Mutating a nanobody against a Leptospira response regulator

The target is a response regulator receiver domain protein from Leptospira.

Target sequence: MISSEAKILIVEDESIVAKDILSKLSDLGYDFVSIASTGNEALRKVYLDKPDLLLMDIMLSRGNYDGIETVQEILDKMDLPVIYLTAYADESTLLRSKPTRPYGYLLKPFQTKELQIAIEIALNKYGLDKKRKRERRNMSAILHGVKDLIKPSSEEAGI

Starting nanobody: QVQLQESGGGLVQAGGSLRLSCAASRSDVSFVTVNWYRQPPGMQRELVATIKLSGRTDYADSVKGRFTISRDRARNTVYLQMNSLKPEDTGVYYCNAFLWDEGVHRTGPYWGQGTQVTVSS

In silico complex, binder last:
Amino acid sequence: MISSEAKILIVEDESIVAKDILSKLSDLGYDFVSIASTGNEALRKVYLDKPDLLLMDIMLSRGNYDGIETVQEILDKMDLPVIYLTAYADESTLLRSKPTRPYGYLLKPFQTKELQIAIEIALNKYGLDKKRKRERRNMSAILHGVKDLIKPSSEEAGI
Amino acid sequence: QVQLQESGGGLVQAGGSLRLSCAASRSDVSFVTVNWYRQPPGMQRELVATIKLSGRTDYADSVKGRFTISRDRARNTVYLQMNSLKPEDTGVYYCNAFLWDEGVHRTGPYWGQGTQVTVSS
Repeated sequence: MISSEAKILIVEDESIVAKDILSKLSDLGYDFVSIASTGNEALRKVYLDKPDLLLMDIMLSRGNYDGIETVQEILDKMDLPVIYLTAYADESTLLRSKPTRPYGYLLKPFQTKELQIAIEIALNKYGLDKKRKRERRNMSAILHGVKDLIKPSSEEAGI
Repeated sequence: QVQLQESGGGLVQAGGSLRLSCAASRSDVSFVTVNWYRQPPGMQRELVATIKLSGRTDYADSVKGRFTISRDRARNTVYLQMNSLKPEDTGVYYCNAFLWDEGVHRTGPYWGQGTQVTVSS
């Protein structure tokens, strides 16, 4: 996990909060950090910087997208673990966020230890999920090869 | 656009002291993580000291107790105080920093050009 090379994108529209998160990441040894203050900026930086993890404030108020919409747009194009940051986790917001299948939620304000645990769990779970997805594709490719000798069929989509 | 400038290197006798400085070319950026690296003659660059945004520090075993990294927030400068210098400390010292830049929102890393430290026996 030391993963001083893990690239993290913070999406947070309040610069004081973003700087506080940056300080916690620095203390934890995460130095490859990019920051976006809007959903539009986040979309651009995900494409350009290819982060390993997204820390997304659910309550983005600027730009064309809120935090959940931003994640939806990102995940339509790439596979990326997401941890939502939220000041209050009301039922409707949580329900809206669930289809994006986040790798965690952090309730603001959070401690450095809470951030550490959330990141470590998310990256580990993401690594396992990628391994399982690869194994399913390998098994489906084997089965598809056998079915080509008999008849073609569609493969089930991964996660 | 952001450049780091090291200073304070030079020639010193064993047992002596030097103070290296690292400054950013813009006053509107803040240091986040700052590392001092050194490259001894004919060897790979190695990490010497680190200071975090919080003020936490870490040191390589070979310099622990002799070197002190510090930050002057008023001057927006990071220092490496090197005491009890040994010939083995000879090399080019590099500042490597991650910066908080509110305008660009990109933190680095940035490298300086290096400053020579030579410790004679």

Each chain is numbered sequentially, without an antibody numbering scheme. All structures and binding effects here are computed, and none comes from experiment.

The nanobody's CDR1 and CDR2 sit against a target helix carrying L22, S23, S26 and D27. CDR3 runs along target D31 and the strand from F32 to I35, and also reaches K19 and K45. Each candidate is built on and compared with the template, the best design so far.

Problem. Binder H105 in CDR3 packs against target I35, and its backbone hydrogen-bonds to the I35 backbone and to K45. Would H105Y help or hurt the predicted interaction?

Solution. It is predicted to hurt. Y105 only grazes target S34, I35 and K45, and both hydrogen bonds are gone. The larger ring probably keeps the loop from lying close to the strand.

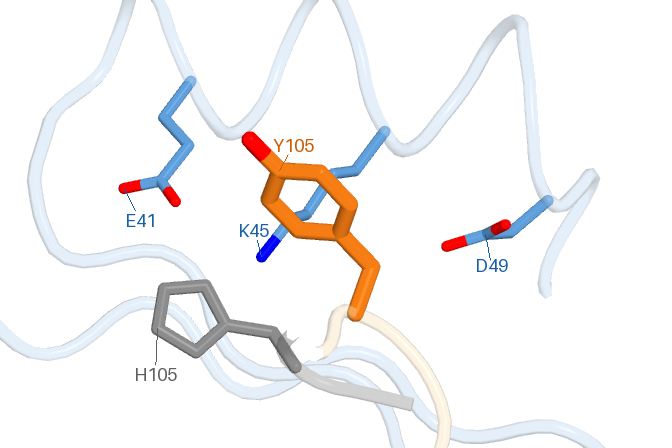
H105Y with target E41, K45 and D49, showing the old side chain in gray, the new one in orange and target residues in blue. Only one of the repeated predictions is pictured each time, with dashes for its possible hydrogen bonds; a bond that most other predictions lack is treated as absent in the text.

Problem. In CDR2, binder L53 rests on target S23, while R56 brushes target D27. True or false: L53Q with R56Y weakens predicted binding.

Solution. True, it is predicted to become much weaker, with no reliable bound arrangement. Losing a nonpolar contact or a positive charge near D27 could matter, but the two mutations cannot be separated.

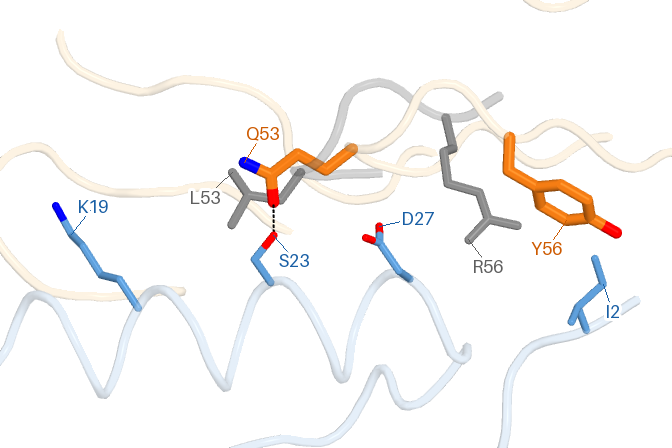
L53Q and R56Y with target I2, K19, S23 and D27.

Problem. Binder F98 in CDR3 packs against target D31 and F32. Does F98I make the modelled association less stable?

Solution. Yes, far less stable in the model, which finds no convincing placement. A shorter, branched side chain probably cannot cover the surface that the flat ring covers.

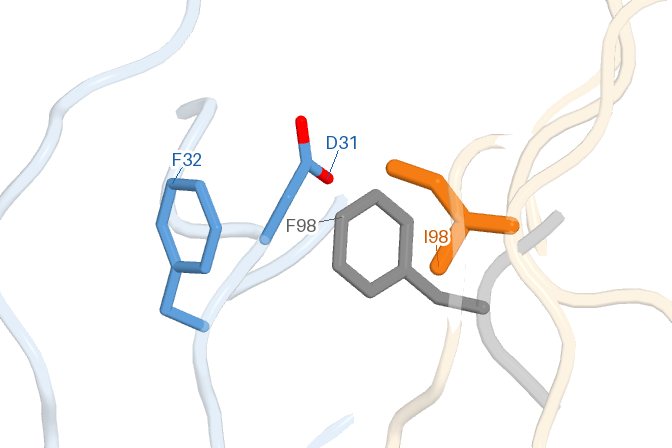
F98I with target D31 and F32.

Problem. Binder S54 in CDR2 hydrogen-bonds to target D27. True or false: S54E would outperform the template in predicted binding.

Solution. False, it is expected to underperform badly, and its position on the target becomes uncertain. Glutamate removes the hydroxyl that likely secures D27 and brings a like charge toward it.

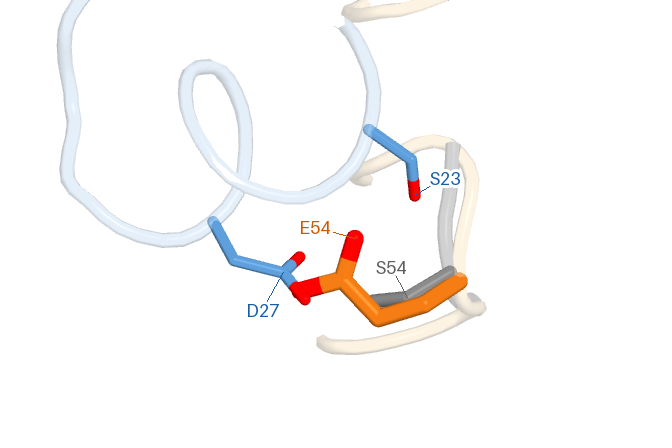
S54E laid onto the template's pose, with target S23 and D27.

Problem. Binder L53 contacts target S23, and H105 holds target I35 and K45. Would L53V with H105T help or hurt the modelled interaction?

Solution. The pair is predicted to hurt greatly. V53 still meets S23, but T105 loses its hydrogen bonds and scarcely reaches the strand. New backbone-directed bonds, from binder D58 to target M1 and binder T107 to target V33, do not compensate. The slip at 105 resembles that of H105Y and may be responsible, though valine could contribute.

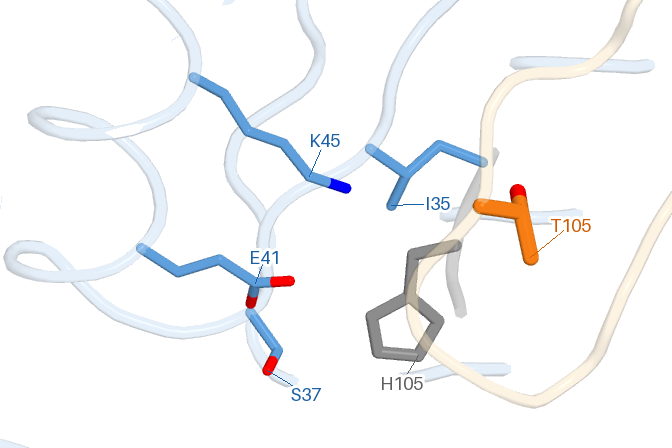
H105T with target I35, S37, E41 and K45.

Problem. Consider again binder S54, the hydrogen-bond partner of target D27. True or false: S54A makes the nanobody a weaker predicted binder.

Solution. True, much weaker by prediction, with no dependable pose. Alanine adds neither bulk nor charge, so the missing hydroxyl is the simplest explanation for both S54 results.

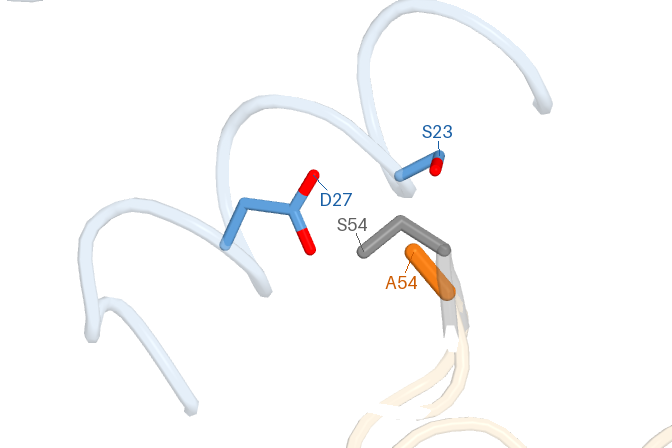
S54A with target S23 and D27.

Problem. Binder D58 in CDR2 has no steady contact with the target. Does D58E make the computed association less stable?

Solution. No, it is computed to become more stable, and this candidate becomes the template. E58 packs against target M1, plausibly because its extra methylene extends its reach. Binder K52 also settles against target D27, and binder T107 pairs backbones with target V33, so the gain may be spread across the interface.

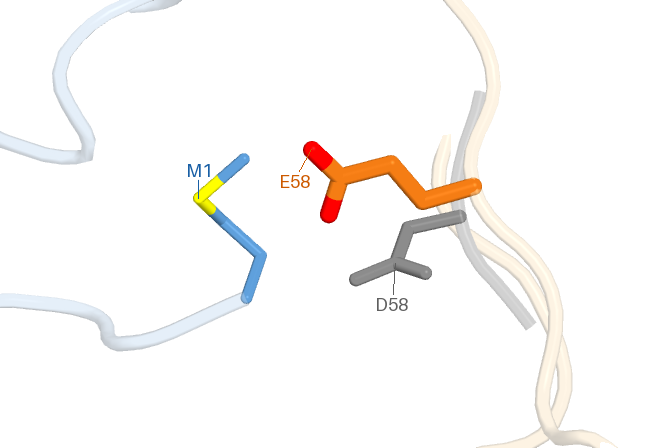
D58E with target M1.

Problem. Binder T33 in CDR1 hydrogen-bonds to target S26 and D31 and packs against D31. True or false: T33I would beat the template in predicted binding.

Solution. False, it is predicted to fall far behind, with no trustworthy placement. Isoleucine keeps threonine's branching, but its side chain cannot hydrogen-bond, which probably leaves these polar partners unsatisfied.

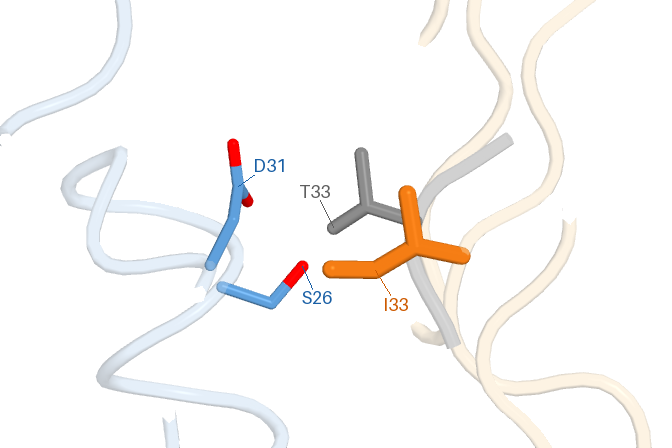
T33I with target S26 and D31.

Problem. In the current template, binder W100 in CDR3 lies against target L22 and I35. Would W100L help or hurt the predicted interaction?

Solution. It is predicted to help, and the mutation joins D58E in the template. L100 packs against target K19 instead, where leucine could suit the nonpolar stem of lysine. A smaller residue may let the loop settle more easily, but the contacts alone do not explain the gain.

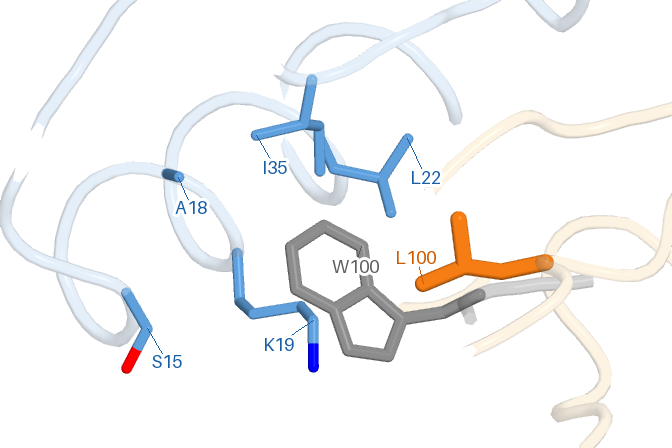
W100L with target S15, A18, K19, L22 and I35.

Problem. In CDR3, binder H105 packs against target I35 and pairs with its backbone, while P109 rests on target F32. True or false: H105Q with P109Q weakens modelled binding.

Solution. False, modelled binding becomes stronger, and both mutations enter the template. Q105 keeps both I35 contacts, unlike tyrosine or threonine, perhaps because it is slender and flexible. Q109 only skims F32, and binder L47 loses a contact with target M1. These contacts do not account for the improvement, and neither mutation can be credited alone.

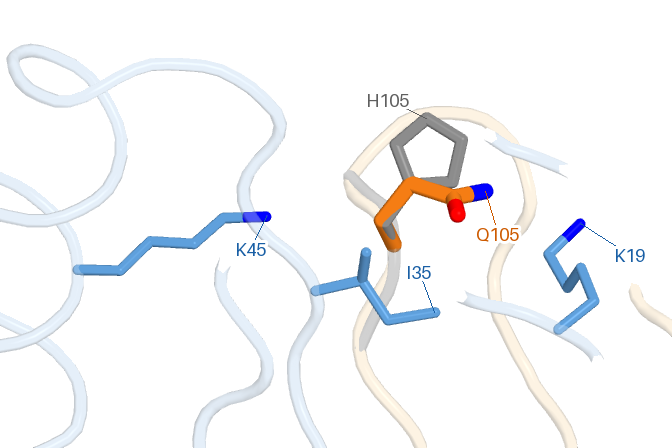
H105Q with target K19, I35 and K45.

Problem. Binder T33 still links target S26 and D31 through hydrogen bonds. Does T33H make the predicted association less stable?

Solution. No, predicted stability is about the same, and the template stays. H33 keeps the packing and hydrogen bond with D31 but loses S26. Binder K52 also loses its packing on target D27, and binder L53 its backbone bond to S26. Set beside T33I, this suggests that a polar partner for D31 is what counts.

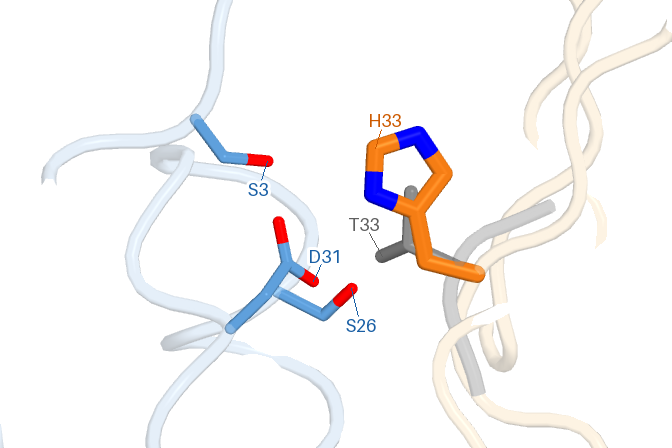
T33H with target S3, S26 and D31.

Problem. Binder E58 now only brushes target M1. Binder T107 in CDR3 hydrogen-bonds to the backbones of target D31 and V33, and both packs against V33 and pairs backbones with it. True or false: E58V with T107P would outperform the template in computed binding.

Solution. False, it is computed to do far worse, and no credible pose emerges. Proline has neither a hydroxyl nor a backbone NH to offer the strand. That makes it the likelier cause, although E58V is not tested alone.

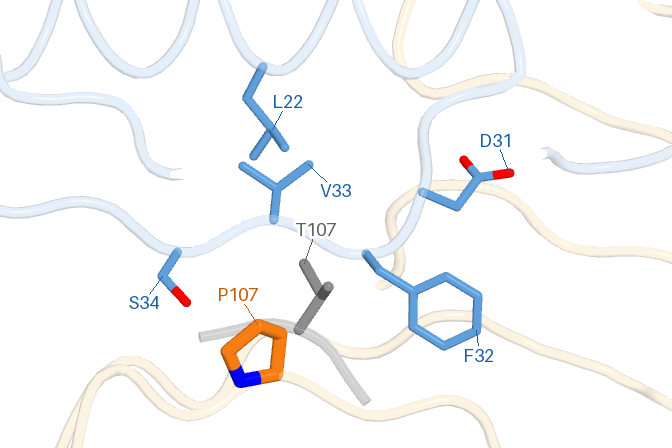
T107P laid onto the template's pose, with target L22, D31, F32, V33 and S34.

Problem. Binder R106 in CDR3 packs against target D49 and forms a salt bridge with it. Would R106E help or hurt the predicted interaction?

Solution. Neither, really: the prediction hardly moves, and the template keeps arginine. E106 puts a like charge near D49 at no evident cost. The contacts do not explain this tolerance, though exposure to water could soften both attraction and repulsion.

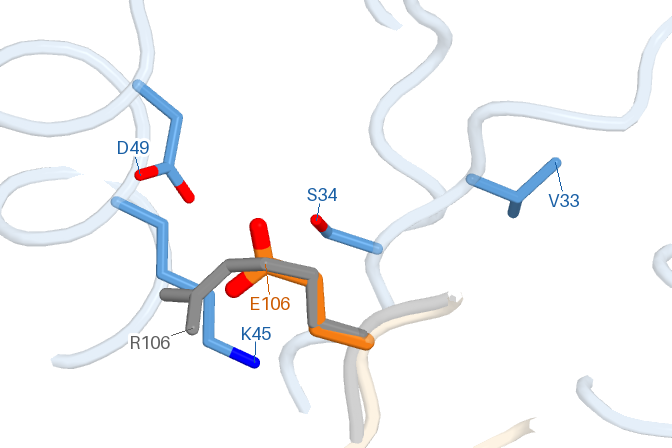
R106E with target V33, S34, K45 and D49.

Problem. Binder L53 now packs against target L22 and S23, and its backbone hydrogen-bonds to S26. True or false: L53F makes the nanobody a weaker predicted binder.

Solution. False; predicted binding barely shifts, so the template is unchanged. F53 keeps all these contacts, while binder R56 loses a bond to the backbone of target D27. The helix surface seems to accept a larger nonpolar group without rewarding it.

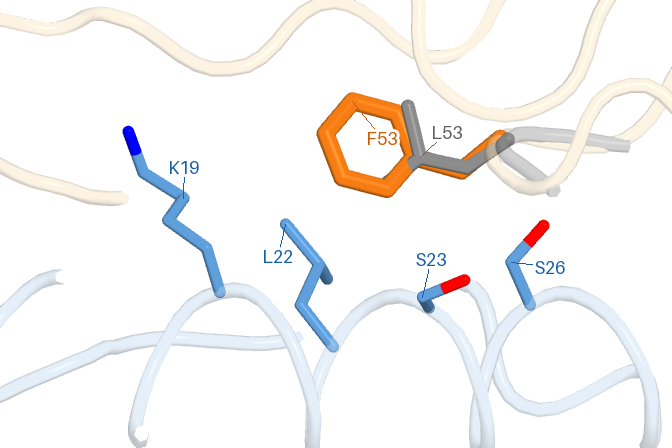
L53F with target K19, L22, S23 and S26.

Problem. Binder T107 is hydrogen-bonded to the backbones of target D31 and V33. Does T107E make the modelled association less stable?

Solution. Yes, much less stable in the model, with no well-defined pose. Glutamate retains a backbone NH, but like proline it lacks the hydroxyl, which suggests that threonine's side chain matters. A negative charge near D31 may add to the loss.

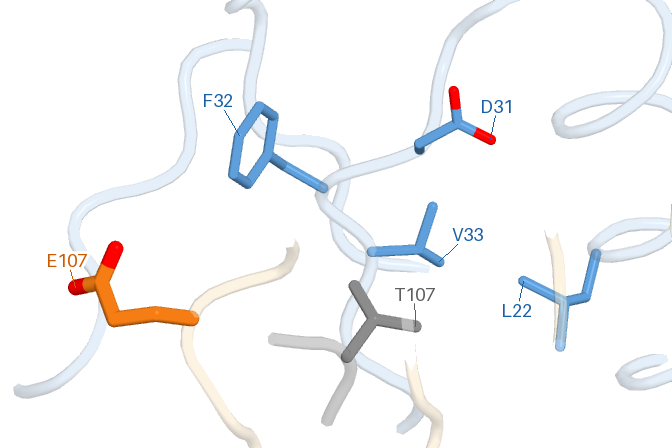
T107E laid onto the template's pose, with target L22, D31, F32 and V33.

The best design carries D58E, W100L, H105Q and P109Q. It is predicted to bind far better than the starting nanobody, and its interface is modelled with confidence.

Final nanobody: QVQLQESGGGLVQAGGSLRLSCAASRSDVSFVTVNWYRQPPGMQRELVATIKLSGRTEYADSVKGRFTISRDRARNTVYLQMNSLKPEDTGVYYCNAFLLDEGVQRTGQYWGQGTQVTVSS

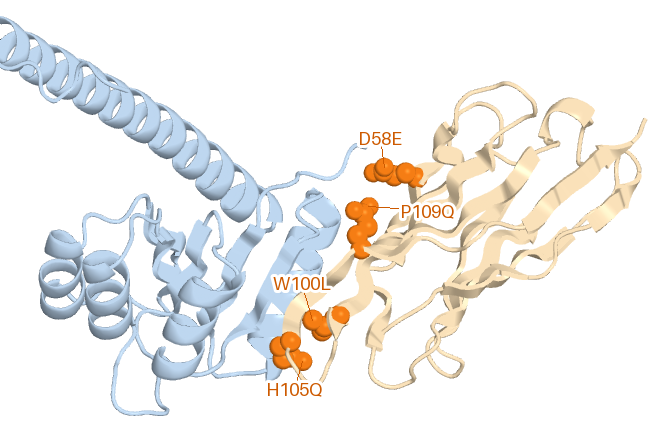
The final complex, with the target in pale blue, the binder in pale orange and side chains that differ from the start as orange spheres.

Against this target, the predictions favor well-placed hydrogen-bond donors on the binder: serine at 54 for target D27, threonine or histidine at 33 for D31, and threonine at 107 for the D31 and V33 backbones. They favor an aromatic ring at binder 98 over target D31 and F32, and a residue at 105 that preserves backbone pairing with I35, as glutamine and histidine do.

Elsewhere on the binder, leucine is preferred to tryptophan at 100, near target K19, and glutamate to aspartate at 58. Leucine and phenylalanine serve about equally at 53, and the salt bridge from 106 appears dispensable. The predictions disfavor removing the donors at 33, 54 and 107, replacing the ring at 98 with isoleucine, and any change at 105 that loosens its hold on the target strand.